# A helical minibinder against a VapC family toxin

The starting design was a 72-residue minibinder that laid two helices against a type II toxin-antitoxin system VapC family toxin from the PVC group. All structures and binding outcomes described here were computed, and none was tested by experiment.

Target sequence: MGTGVVLDTSYLITLANPARENHDIARRYWRHFMDSQTPVFLPTIVVSEFYVRQEIPPDILRCCVVLPFNWDDARKAAELGFDQLKSKTESRDALKDDVKIIAQAAVCGAGYLITDDVRTMYLSAEALRTAGKVQFAAIKLEGGFDRAAFEKGQGCFNGLLDETEAEGDV

Starting binder: MSAAQRRRRRLLEAYEDKVREWASSDGPFDPEEKPALRFLLRIMKRIARAIGAEGDPDYQESKREYREAAKR

The predicted pose of the binder on its target:
Amino acid sequence: MGTGVVLDTSYLITLANPARENHDIARRYWRHFMDSQTPVFLPTIVVSEFYVRQEIPPDILRCCVVLPFNWDDARKAAELGFDQLKSKTESRDALKDDVKIIAQAAVCGAGYLITDDVRTMYLSAEALRTAGKVQFAAIKLEGGFDRAAFEKGQGCFNGLLDETEAEGDV
Amino acid sequence: MSAAQRRRRRLLEAYEDKVREWASSDGPFDPEEKPALRFLLRIMKRIARAIGAEGDPDYQESKREYREAAKR
């Protein structure tokens, strides 16, 4: 099972900007990740999109492990992008960027992807999960802090210990 | 090695790299940064323990570098 959470650009914007509607919810999730020692991953695609607005606050960036977009990510994104085009009427350019972030989450083995973008990122990631194309679960901010979202992906940090013990016994 | 074991090893390496990146920064230690460093180190240690890598030289070196940086 996957472990850790991948941040998308919309979540990061909401976390960094107190004027955003879901800011308090984003901070509630952030507090949860820190308290539960959940690995936090930051794709370089997200970095490039966020830096158009501002620099990432250092106290956020220092807690993140940055994920470069590499060869495996590119091949996964191409695979997933083909599936997305079959199920959507959205433009190819918009679909490409979301799919690349989804691919990075899948390749790095994350348990979750957290987003404030319900209409595109959340729905796309959940459609792919329902189709069996990715194993992580998406978390949306709309509707408040939801502990049950973490049970859906079964990707808590403690699951890493259980999986390792089982493999070691075999 | 299983696919899951390879993924967990890569995860550990990513954390080791992050800790070394921070330890090699030019600036003096900022006490306000300490919670983030502690958070990263705790995750790295839990991963290393979970995959039996606590004795690995790269892991031990990353821990040593963090300790030295934290004293600044």

On the binder's first helix, L11 and Y15 covered a nonpolar patch formed by target P39, F41 and V65, while binder K18 hydrogen-bonded to the target backbone at L61 and C64. On the second helix, F39, L40 and I43 lay across target M34, Q37, P39 and C63. Target R62 rested against binder W22 and formed a salt bridge with binder E33. This design was the first reference, meaning the best design so far, into which new substitutions were introduced.

## E33P and I43V

With E33P and I43V on the binder, predicted binding fell below the reference. The variant could not be placed reliably, so only the old contacts offered clues. Proline removed the charge that paired with target R62, and valine shortened a side chain that had reached target Q37, P39 and F157.

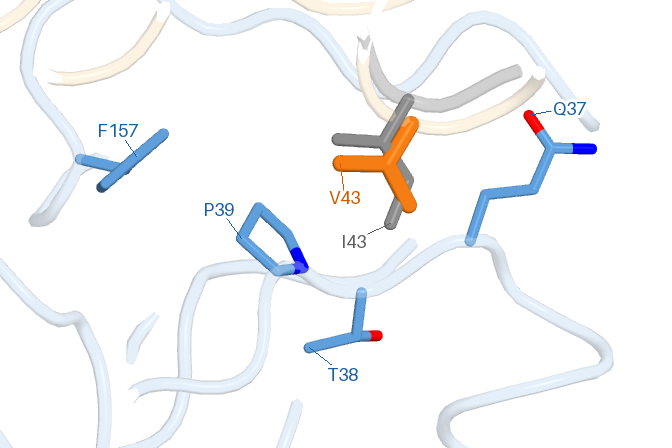
I43V beside target Q37, P39 and F157, with the old side chain gray, the new one orange and target residues blue. Each close-up shows one of several predicted models, with close polar atoms joined by dashes; the text counts only contacts that most of the models share.

## R42K and I43L

Between the reference and the R42K/I43L variant, the reference was by far the better predicted binder. Both original residues had touched target Q37. The replacements preserved charge and hydrophobicity, yet no dependable pose emerged, suggesting that side-chain shape mattered at one or both positions.

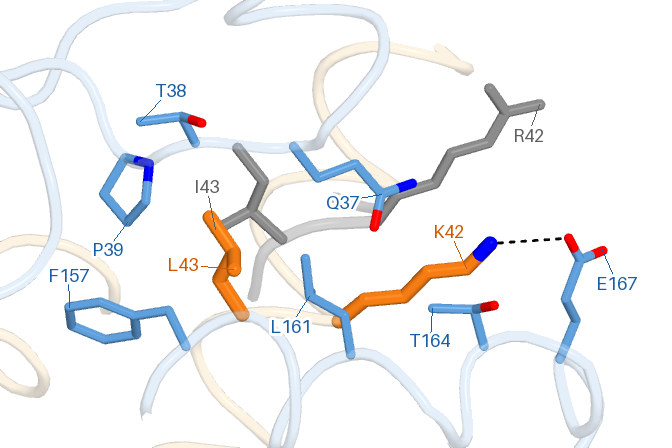
R42K and I43L near target Q37, P39 and F157.

## E33L and L40W

Under E33L and L40W, modelled binding was much worse, and the binder's placement was uncertain. Leucine could not maintain the salt bridge to target R62, while tryptophan may have been too bulky for the space binder L40 had filled beside target C63.

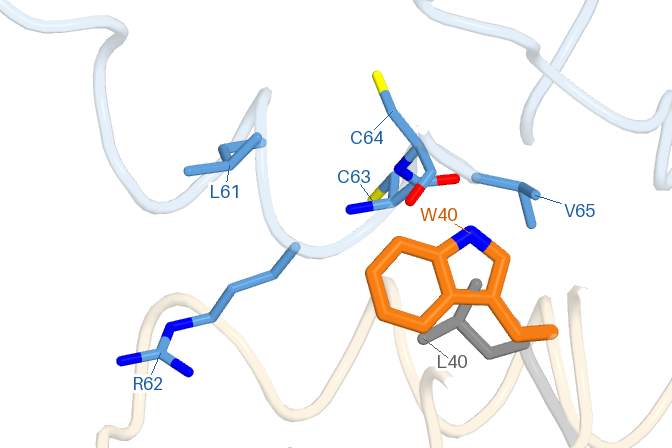
L40W laid onto the reference pose, beside target R62, C63 and V65.

## Y15L and L40Q

Computed affinity after Y15L and L40Q stood far below that of the reference. The design lost the aromatic ring against target P39 and V65 and put a polar amide where leucine had met target C63. Poorer nonpolar packing was a plausible cause, though there was no trustworthy complex to confirm it.

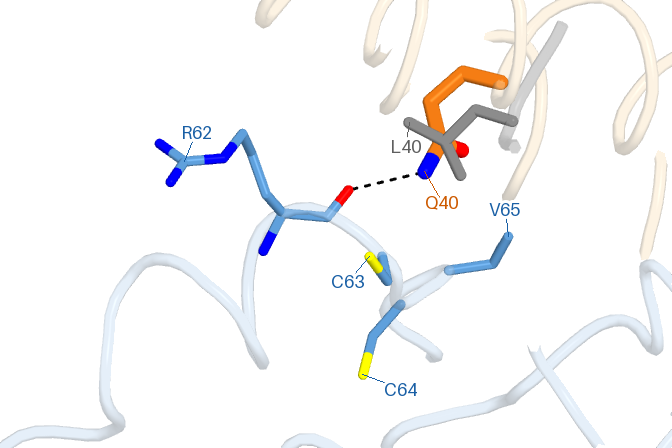
L40Q near target R62, C63, C64 and V65.

## L40A and I51Y

With L40A and I51Y, the binder was predicted to rank far below the reference, and its pose was unresolved. Alanine removed most of the side chain that had touched target C63. Binder I51 had no consistent target contact, so any harm from tyrosine may have come through the binder's own packing.

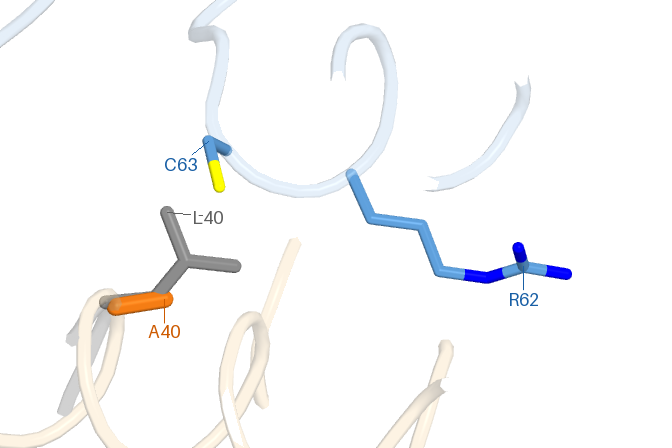
L40A beside target R62 and C63.

## K18Y and R46L

Predicted affinity for the K18Y/R46L variant dropped sharply. Binder K18 had donated hydrogen bonds to the target backbone, and binder R46 to target Q37 and N158. Leucine has no side-chain donor and tyrosine mimics lysine poorly, which may explain why no convincing binding mode remained.

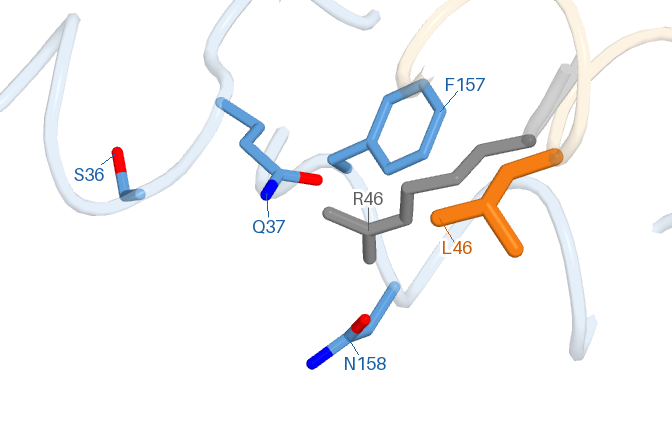
R46L laid onto the reference pose, near target Q37, F157 and N158.

## Y15L and W22V

Placing Y15L and W22V on the binder lowered its expected binding relative to the reference and left the pose in doubt. Two aromatic surfaces disappeared together, one from target P39 and V65 and the other from target R62. The smaller replacements probably covered these sites less well.

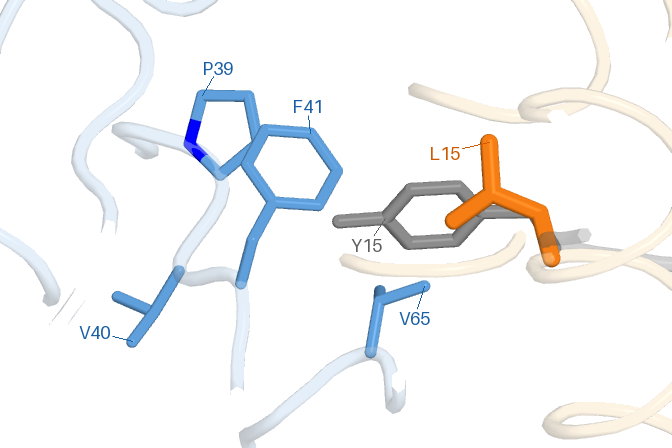
Y15L near target P39, F41 and V65.

## L11F and E33D

Of the reference and the L11F/E33D variant, the predictions strongly preferred the reference. Phenylalanine may have crowded target F41, where binder L11 had sat, and aspartate kept the charge but offered less reach toward target R62. The complex was too uncertain to distinguish these possibilities.

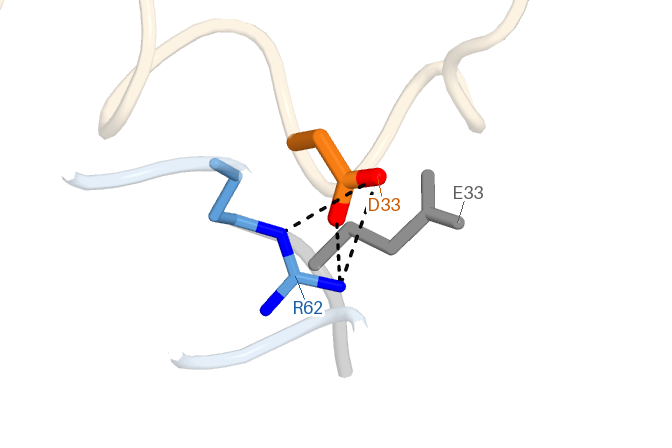
E33D beside target R62.

## R8F and E33Q

Under R8F and E33Q, computed binding was far worse, so the starting design remained the reference. Binder R8 had lain against target L160 and T164, but the new contacts could not be established. Glutamine kept roughly the shape of glutamate without its charge, so losing the salt bridge to target R62 may have contributed.

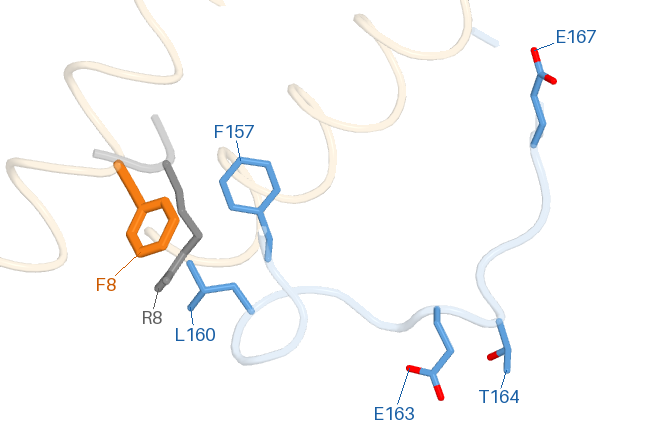
R8F near target F157, L160 and T164.

## F39Y and R46K

Predicted affinity after F39Y and R46K stood far above that of the reference. Binder Y39 retained the ring's contacts with target M34, Q37 and C63 and added a hydrogen bond to the backbone of target T38, a bond that tyrosine's hydroxyl makes possible. Binder K46 exchanged arginine's hydrogen bonds for one to the backbone of target S36, and lay against target Q37, F157 and L161.

The pose shifted too. Binder L11 gained target P39, binder A14 met target V65, and binder K18 bonded to the backbone of target R62, while binder A36 and L40 lost their packing against target R62 and C63, respectively. The new backbone bonds plausibly seated the helices better, though neither substitution was tested alone. Both were carried into the new reference.

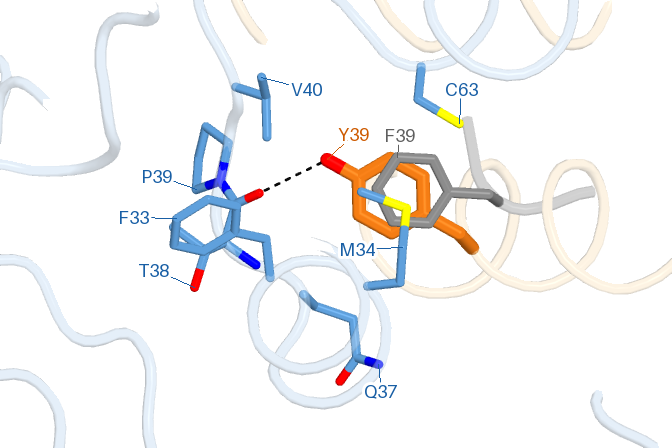
F39Y among target M34, Q37, T38 and C63.

## K34G and I43V

With K34G and I43V, the binder was expected to rank about level with the reference, and neither was kept. Position 34 made no persistent target contact before or after. Despite a shift in pose, binder V43 touched target Q37 and P39 as isoleucine had, suggesting that the shorter side chain sufficed here.

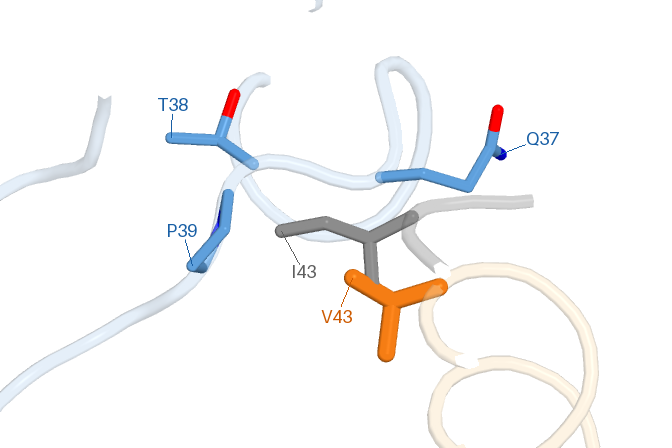
I43V beside target Q37, T38 and P39.

## L11V and A14D

Predicted affinity for the L11V/A14D variant fell steeply, with no credible docking. Binder L11 had spanned target P39, F41 and V65, and binder A14 had touched the same valine. Shortening the leucine may have uncovered this nonpolar patch, while burying aspartate's charge there would be costly.

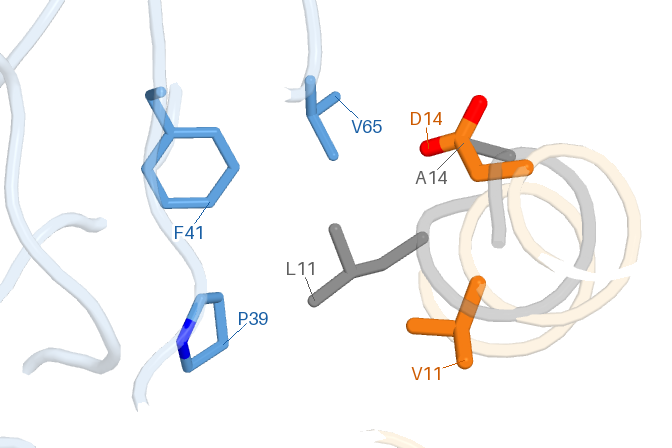
L11V and A14D laid onto the reference pose, near target P39, F41 and V65.

## A14I and Y15I

A14I and Y15I on the binder took modelled binding far below the reference. Both original residues had rested on target V65. Isoleucine added bulk at one position and removed a ring at the other, possibly spoiling the fit, but the variant's position could not be trusted.

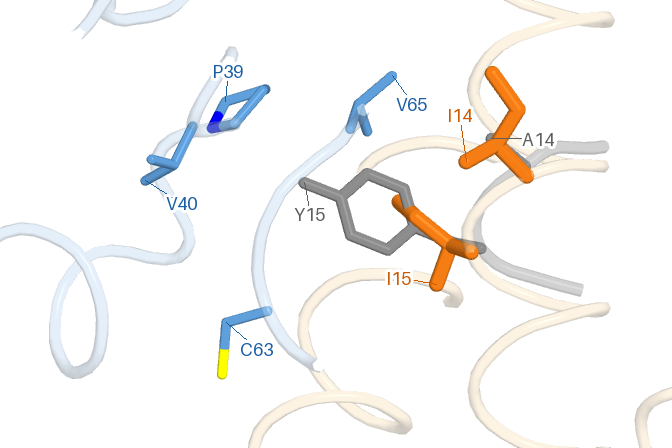
A14I and Y15I laid onto the reference pose, near target P39, C63 and V65.

## A4R and A50E

Between the reference and the A4R/A50E variant, the variant was the better predicted binder and became the reference. Binder A50 had only grazed target L160, whereas E50 lay against target F157, presumably through its methylene groups. Position 4 stayed out of regular contact, although an effect of arginine on charge or helix stability could not be excluded.

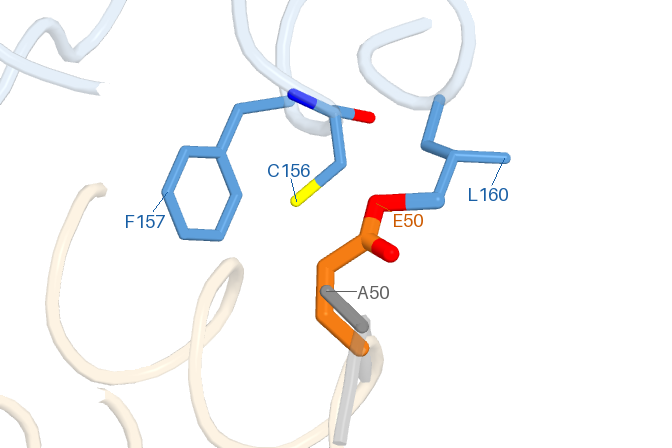
A50E near target C156, F157 and L160.

## S25E and D26P

Under S25E and D26P, computed binding improved, and both were carried forward. In the binder's loop, S25 had lacked a stable target partner, but E25 formed a salt bridge with target R62, joining binder E33. Position 26 had no lasting target contact in either form, though proline may have helped by stiffening the loop.

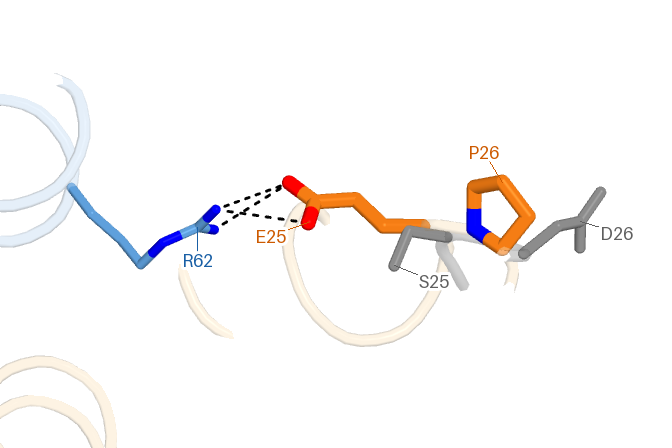
S25E and D26P with target R62.

## A36P and I43V

Expected affinity after A36P and I43V stood below that of the reference. Binder P36, like alanine, only brushed target D59 and C63, but may have strained its helix. Binder V43 kept target Q37 and lost target P39. Binder Y15 gained contacts, while binder R42 lost its salt bridge to target D169. Because I43V had been tolerated alongside K34G, proline was the likelier cause, although the backgrounds differed.

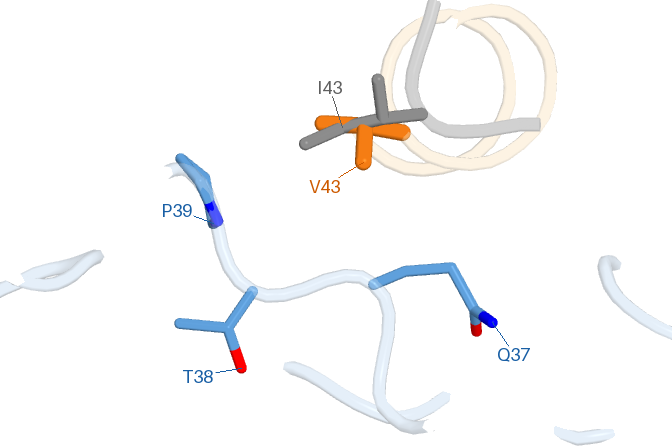
I43V with target Q37, T38 and P39.

## Y15F and Y39V

With Y15F and Y39V, the binder was predicted to rank far below the reference, and it adopted a different pose. Binder F15 reached target F41 and F157 as well as V65. Binder V39, however, kept only target Q37, losing target M34, C63 and the T38 hydrogen bond. That loss seemed the more probable cause, though it was not isolated.

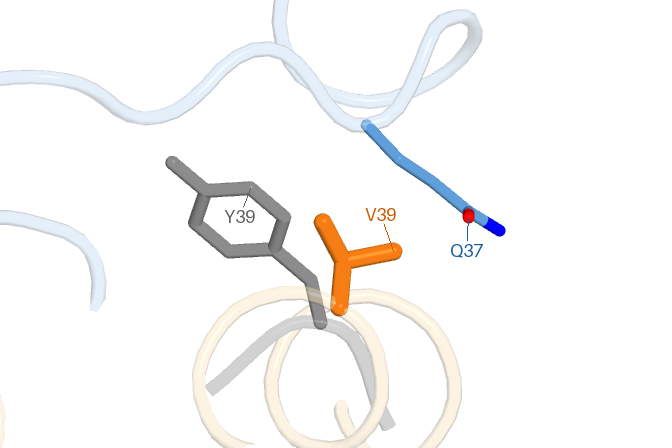
Y39V beside target Q37, with the reference binder laid onto the new pose.

## The final design

The best design carried A4R, S25E, D26P, F39Y, R46K and A50E, and was predicted to bind far better than the start.

Final binder: MSARQRRRRRLLEAYEDKVREWASEPGPFDPEEKPALRYLLRIMKKIAREIGAEGDPDYQESKREYREAAKR

Its confidently modelled interface also took in the target's C-terminal tail: binder R42 and R49 formed salt bridges with target D169 and E165, respectively, and binder F29, K34, L37 and Y66 gathered around target V170. Binder E50 no longer showed a steady contact.

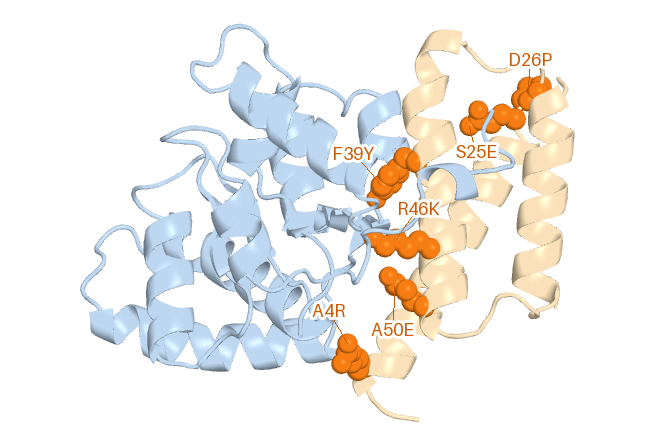
The final complex, with the target pale blue, the binder pale orange and side chains that differ from the start as orange spheres.

## What the target wanted from a binder

The predictions favored hydrogen-bond donors that reached the target backbone: tyrosine at binder position 39, which also supplied aromatic packing, and lysines at 18 and 46. Around target R62, they favored binder glutamates at 25 and 33 together with the ring of W22. The nonpolar patch of target P39, F41 and V65 was best served by binder L11, a small A14, an aromatic Y15 and a β-branched residue at 43.

Designs were predicted to fare worse when they replaced binder E33 or L40, removed a ring at 15, 22 or 39, put charge or bulk at 14, or introduced proline into the second helix. Since substitutions always came in pairs, these are changes to be wary of rather than individually established penalties.